# Editing a nanobody against a DUF2187 domain-containing protein

Target, a DUF2187 domain-containing protein from Loigolactobacillus: MSKSNAKVGMIVTVKATEDMQAPFKGRIEKVYENAALLTITDYDARDELNVKALHDKIVVSLKQLKKVS

Starting nanobody (VHH): EVQLLESGGGLVQPGGSLRLSCAASGFDFFLSRMSWVRQAPGKGPEWVSAISALGDITDYADSVKGRFTISRDNSKNTLYLQMNSLRAEDTAVYYCAKGIPWIALRGGYRGQGTLVTVSS

Modelled complex:
Amino acid sequence: MSKSNAKVGMIVTVKATEDMQAPFKGRIEKVYENAALLTITDYDARDELNVKALHDKIVVSLKQLKKVS
Amino acid sequence: EVQLLESGGGLVQPGGSLRLSCAASGFDFFLSRMSWVRQAPGKGPEWVSAISALGDITDYADSVKGRFTISRDNSKNTLYLQMNSLRAEDTAVYYCAKGIPWIALRGGYRGQGTLVTVSS
């Protein structure tokens, strides 16, 4: 996803990361040059403790984001 | 590959202070939550503190809360731990680690660590 297409409030799907075992959904809170801050909104039960440790917030590369279709 | 180099440890009296640094390379530091983990002689590793990728959310183990401050400088790829009011039980090798607490405990040790000794 490009910086110009990423907007605050947008819901996106994110592939598994080092801190999240399964794909998840998040709401964009801030957009940076190559990354976005997300609030995690939907996640696999395997990641419940991971989401708590992250305080529902994660920074991810824009390349890892897809708009929810 | 992930490389983490801790420094700033030493011998200090109870009540003293130290500032630890960790130089990071080989990964996108800006994207990573970071932790400090310590291991006292003869004991298993203990998670100490974590900081969000942006540095705006911090977490501490109850044993260090109010005495230790975690911080980061993303422009220098450096993680810090300010340790104040040190006690004998803080004696340990301190490691910086990438990831959330149990990931940091499991595989987050990358350098040799930096030894902190708190003794009279």
């Amino acid at each position: 996803m490009s910086k110009s297409n990423a907007k605050v409030g947008m819901i996106v799907t994110v592939k598994a990361t080092e801190d999240m075992q399964a794909p998840f959904k998040g709401r964009i809170e801030k957009v940076y040059e190559n990354a976005a801050l997300l609030t995690i909104t939907d996640y696999d039960a395997r990641d419940e403790l991971n989401v708590k440790a992250l305080h529902d917030k994660i920074v991810v590369s824009l390349k890892q984001l897809k708009k929810v279709s | 590959e992930v490389q983490l180099l801790e420094s700033g440890g030493g011998l200090v009296q109870p009540g003293g202070s130290l500032r630890l640094s960790c130089a990071a390379s080989g990964f996108d530091f800006f994207l990573s939550r970071m932790s400090w983990v310590r291991q006292a002689p003869g004991k298993g590793p203990e998670w100490v503190s974590a900081i969000s990728a942006l540095g705006d959310i911090t977490d501490y183990a109850d044993s260090v809360k109010g005495r230790f401050t975690i911080s980061r400088d993303n422009s220098k790829n450096t993680l810090y731990l300010q340790m104040n009011s040190l006690r004998a039980e803080d004696t340990a090798v301190y490691y910086c680690a990438k990831g959330i607490p149990w990931i940091a405990l499991r595989g987050g040790y990358r350098g040799q660590g930096t030894l902190v000794t708190v003794s009279s």

The site on the target combines a helical patch (L49, N50, A53, L54), a largely hydrophobic strand surface (A35, L37, K57 to S61) and loop residues E18, D19, Y32 and H55. All structures and binding effects here are computed, not measured.

Residues are numbered sequentially along each chain, without an antibody scheme. Every edit is made in the binder and compared with the parent, the best design so far.

## Trial 1: L31E

Binder L31, in CDR1, rests against target V59 and V60. What happens with glutamate in its place?

Result: The edit is predicted to weaken binding, and L31 stays. No reliable bound arrangement emerges, but a charge is probably costly beside these valines.

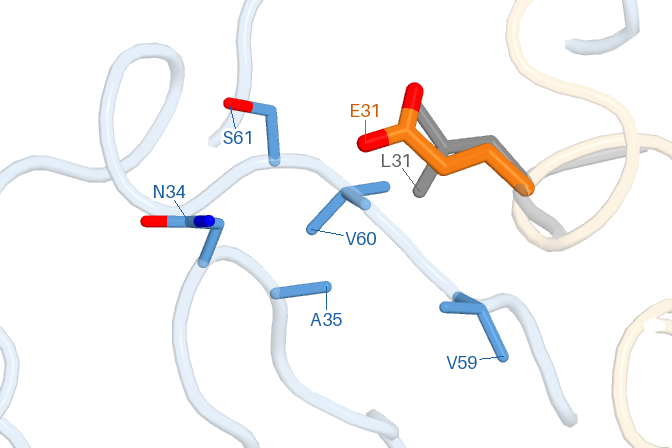
L31E overlaid on the parent's pose, with the old side chain in gray, the new one in orange and target residues, including V59, V60 and S61, in blue. Dashes in these pictures mark polar contacts in a single prediction; a bond that most other predictions lack is treated as absent in the text.

## Trial 2: I57Y

In CDR2, binder I57 contacts target H55 and K57. How does tyrosine compare?

Result: Affinity is expected to fall, so the parent keeps I57. The variant's placement is uncertain, though the ring may be too bulky for this spot.

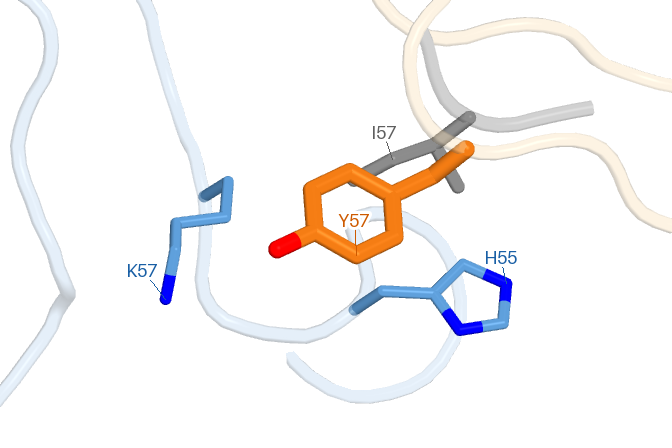
I57Y beside target H55 and K57.

## Trial 3: A53Y

Binder A53, in CDR2, touches target V59 with its small side chain. What does tyrosine do here?

Result: A53Y is predicted to strengthen binding and is carried forward. The tyrosine keeps target V59 and also reaches target L54 and I58, probably covering hydrophobic surface that alanine leaves open. Nearby, binder R33 gains contact with target L54, while the binder's own L54 loses contact with target L37 and V59.

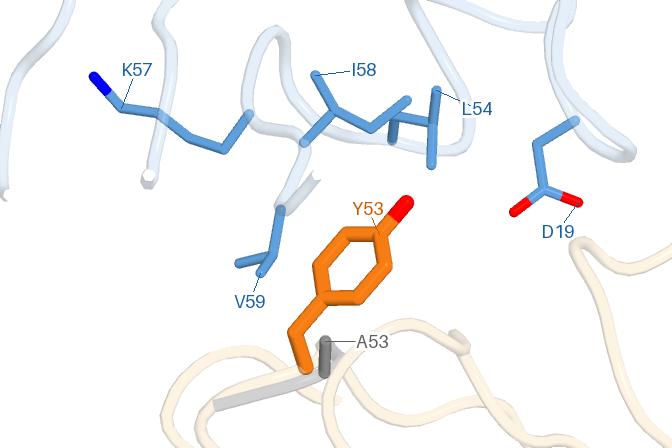
A53Y among target D19, L54, K57, I58 and V59.

## Trial 4: R33Y

Binder R33, in CDR1, hydrogen-bonds to the backbone of target A53 and lies against target L54. What follows from a switch to tyrosine?

Result: This edit is expected to enhance affinity greatly, making R33Y/A53Y the parent. Binder Y33 makes the same contacts as arginine, so these alone do not explain the gain. A rigid, neutral ring may offer the hydrogen bond at less cost than a flexible, charged chain beside a leucine.

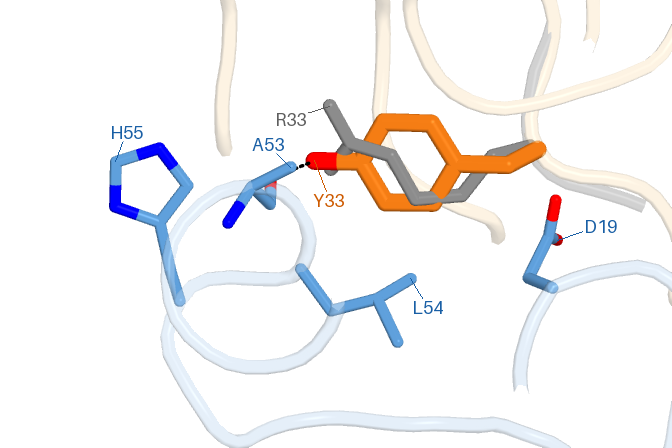
R33Y with target D19, A53, L54 and H55.

## Trial 5: I103P

Binder I103, in CDR3, only grazes target E18 and D19. What is the effect of proline?

Result: Predicted binding weakens sharply, and I103 is retained. Proline has no lasting contact with the target, and neighboring binder W102 loses its hydrogen bond to target N50 and its packing on target A53. Proline's constrained backbone probably reshapes the loop.

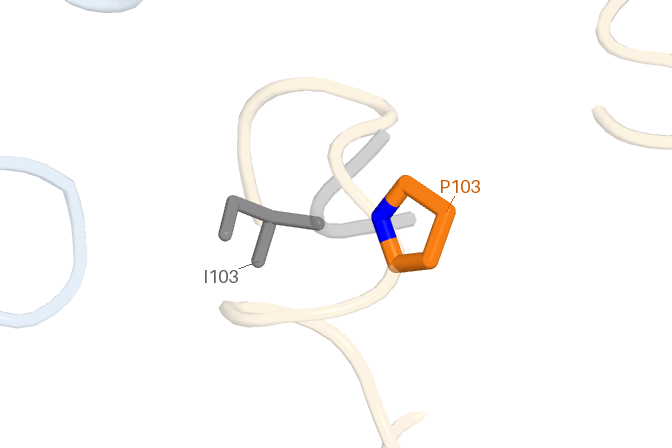
I103P with the parent overlaid on the variant's pose and no target residue near enough to draw.

## Trial 6: Y53I

In the current parent, binder Y53 contacts target L54, I58 and V59 and hydrogen-bonds to target D19. How does isoleucine fare?

Result: Y53I is expected to reduce affinity greatly and is dropped. The complex cannot be modelled with confidence. Isoleucine is hydrophobic, but presumably cannot replace the ring's reach and hydroxyl group.

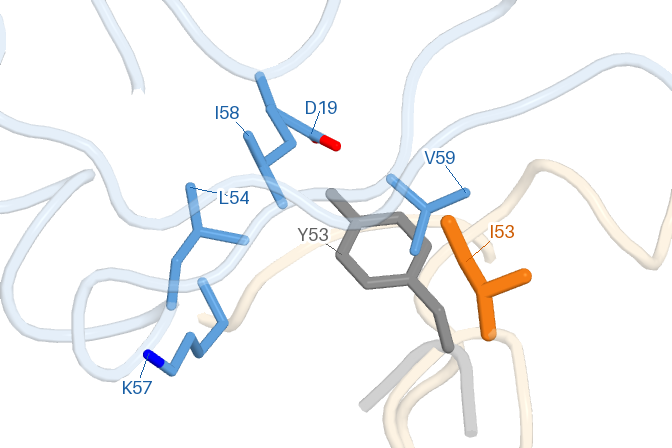
Y53I near target D19, L54, I58 and V59.

## Trial 7: W102Y

Binder W102, in CDR3, covers target L49, N50 and A53 and hydrogen-bonds to N50. What changes with a different aromatic residue?

Result: Tyrosine is predicted to weaken binding, so W102 remains. Only the contact with target L49 survives, suggesting that tryptophan's broader ring and its NH group suit this helix.

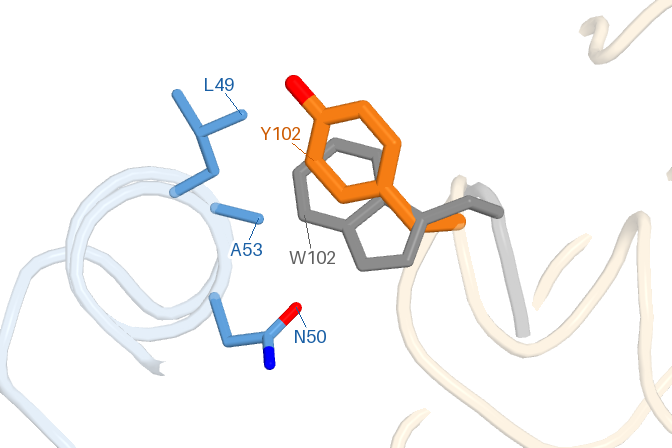
W102Y against target L49, N50 and A53.

## Trial 8: S32K

Binder S32, in CDR1, makes marginal contact with target E18. What does lysine bring?

Result: The edit is expected to reduce affinity and is not kept. Lysine does form a salt bridge with target E18, so the contacts leave the loss unexplained. Restraining and partly desolvating the long side chain may cost more than the pairing returns.

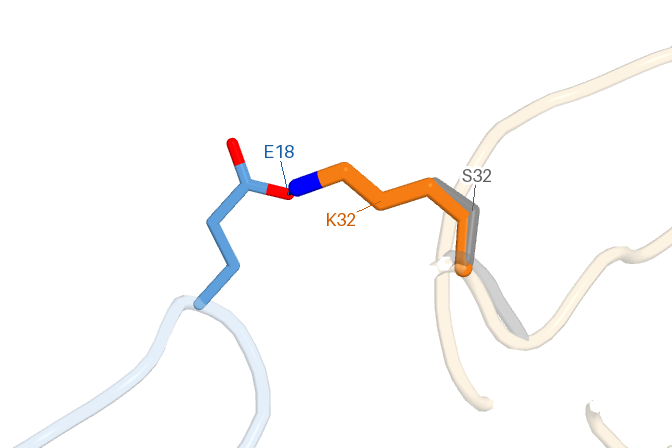
S32K next to target E18.

## Trial 9: L54P

Binder L54, in CDR2, leans on target L37 in the current parent. How does the design respond to proline?

Result: Binding is predicted to be much weaker, and the leucine stays. With no dependable structure for the variant, the cause is uncertain. Proline may distort the loop that presents binder Y53.

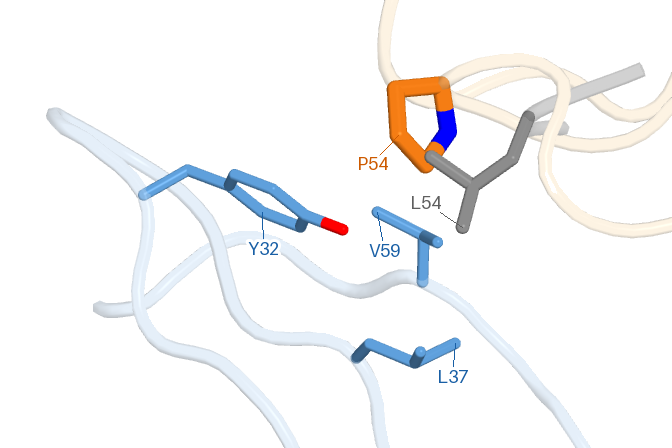
L54P with target Y32, L37 and V59.

## Trial 10: I100R

Binder I100, in CDR3, sits among target D19, N50, A53 and L54, and its backbone hydrogen-bonds to D19. What happens with arginine?

Result: I100R is predicted to weaken binding, leaving the parent unchanged. Arginine forms a salt bridge with target D19, hydrogen-bonds to that residue's backbone and to target N50, and touches target L54. However, binder Y33 and D59 lose their hydrogen bonds to target A53 and H55, and binder W102 loses target L49. Accommodating arginine seems to disturb the surrounding interface.

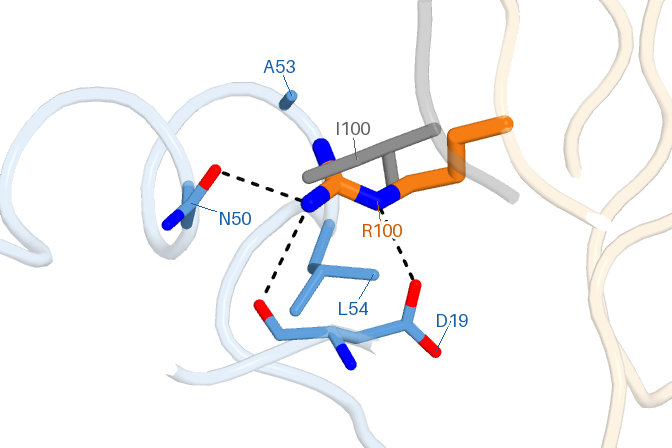
I100R among target D19, N50, A53 and L54.

## Trial 11: L31I

Binder L31 now lies along target V59, V60 and S61. How does its isomer compare?

Result: Isoleucine is expected to reduce affinity, so L31 is kept. It contacts the valines but misses target S61, suggesting that shape matters here as well as hydrophobicity.

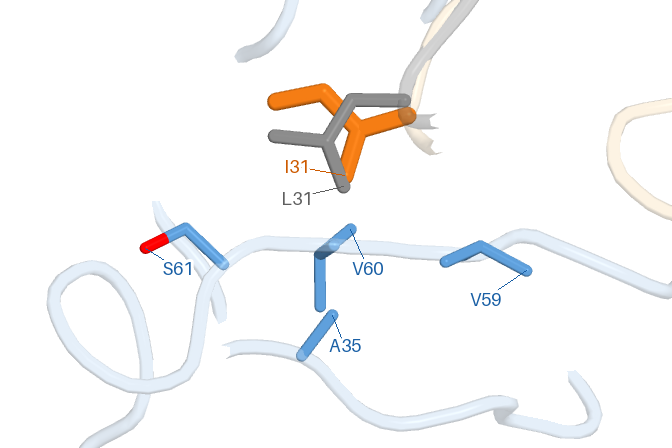
L31I beside target A35, V59, V60 and S61.

## Trial 12: Y53R

Binder Y53 spans target L54, I58 and V59 while hydrogen-bonding to target D19. What does arginine do in its place?

Result: A large loss of affinity is expected, and Y53 remains. The variant has no convincing bound position. Although arginine could in principle pair with target D19, it probably covers the hydrophobic patch less well than a ring.

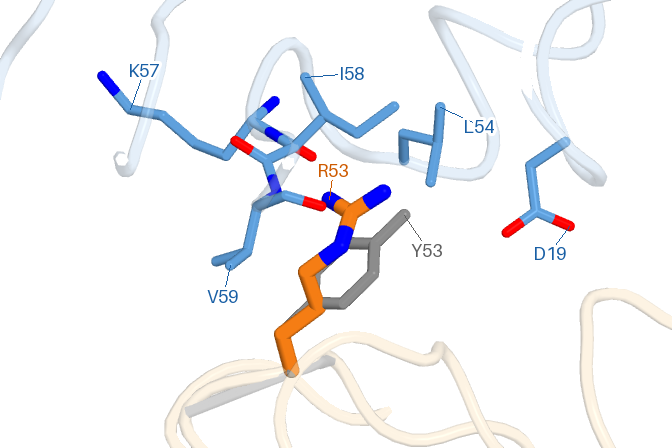
Y53R overlaid on the parent's pose, near target D19, L54, I58 and V59.

## Trial 13: L31D

Binder L31 meets the target strand from V59 to S61. What is the effect of aspartate?

Result: The edit is predicted to weaken binding severely and is discarded. Its contacts cannot be assigned reliably. Like glutamate, aspartate brings charge to a largely nonpolar surface, and its shorter chain may make that charge harder to turn toward water.

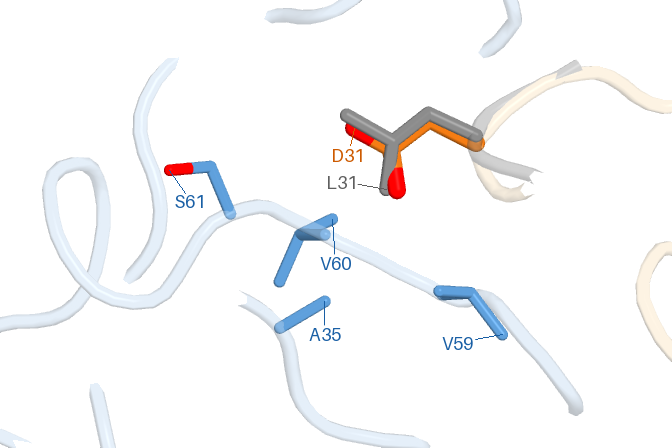
L31D with target A35, V59, V60 and S61.

## Trial 14: L54I

Binder L54 contacts target L37. What follows when it becomes isoleucine?

Result: Predicted binding is essentially unchanged, and the parent stays. Isoleucine brushes target Y32, L37 and V59. Exact packing seems to matter little here, which fits a backbone explanation for the proline result.

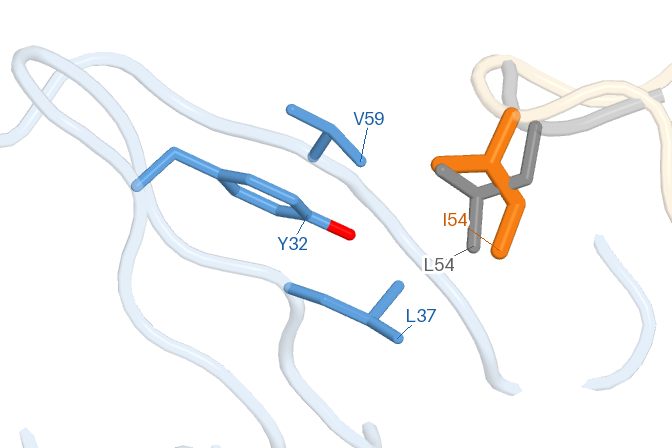
L54I near target Y32, L37 and V59.

## Trial 15: D59Y

Binder D59, in CDR2, rests against target H55 and hydrogen-bonds to it. How does tyrosine fare?

Result: D59Y is expected to reduce affinity greatly and is set aside. Tyrosine hydrogen-bonds to target H55 and the backbone of target A53, but no longer packs against the histidine. A short, negatively charged group may be the better partner for that ring.

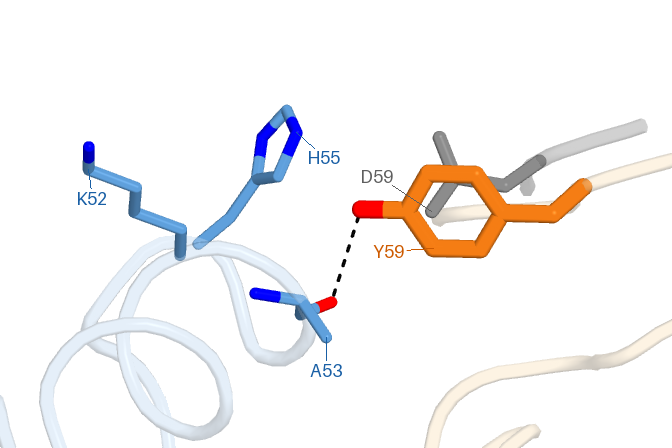
D59Y beside target K52, A53 and H55.

## Trial 16: D59H

Binder D59 engages target H55 through both packing and hydrogen bonding. What changes with histidine?

Result: Weaker binding is predicted, so D59 stays. Histidine keeps the packing on target H55 but loses the hydrogen bond. Aspartate's advantage over either replacement may be that it supplies both.

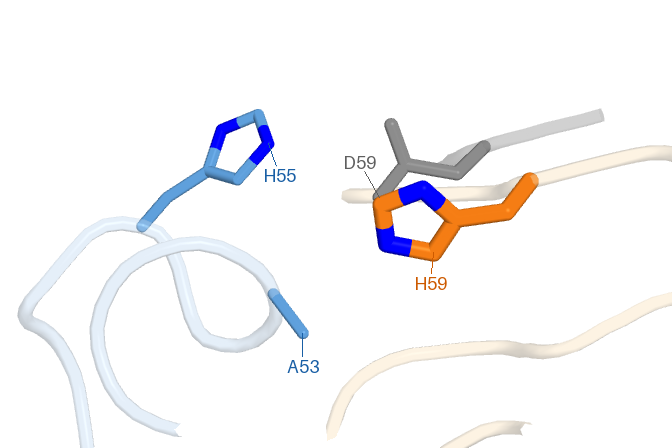
D59H with target A53 and H55.

## The final design

The best design overall is R33Y/A53Y. Its interface is modelled with confidence, and it is predicted to bind much more strongly than the starting nanobody.

Final sequence: EVQLLESGGGLVQPGGSLRLSCAASGFDFFLSYMSWVRQAPGKGPEWVSAISYLGDITDYADSVKGRFTISRDNSKNTLYLQMNSLRAEDTAVYYCAKGIPWIALRGGYRGQGTLVTVSS

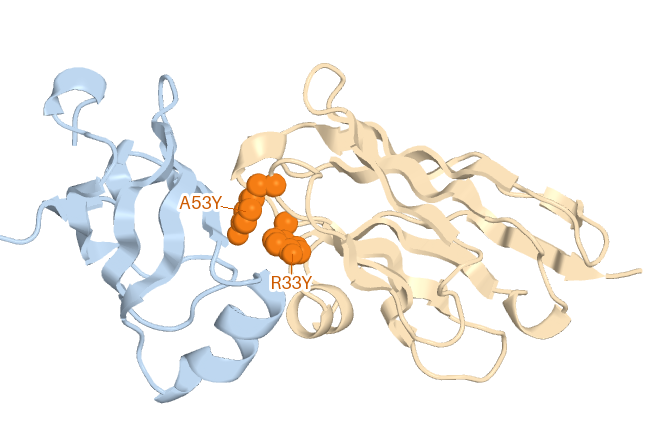
The final complex, with the target in pale blue, the binder in pale orange and the changed side chains, binder Y33 and Y53, as orange spheres.

## What this target wants from a binder

The predictions favor tyrosines at binder positions 33 and 53, both against target L54. The first hydrogen-bonds to the backbone of target A53, while the second covers target I58 and V59 and reaches target D19.

Around them, the predictions favor hydrophobic side chains of particular shapes: binder L31 on the strand, I57 by target H55, and I100 and W102 on the helix. Aspartate is preferred at binder position 59, and position 54 accepts leucine or isoleucine. Binder F30 packs near target Y32 and V59, and binder K98 pairs with target E18, though neither is tested by an edit.

The predictions disfavor acidic residues at binder position 31, tyrosine at 57 or 59, and proline at 54 or 103, even where the original residue hardly meets the target. They also disfavor added positive charge at binder positions 32, 53 and 100: a new salt bridge to target E18 or D19 does not by itself improve predicted affinity.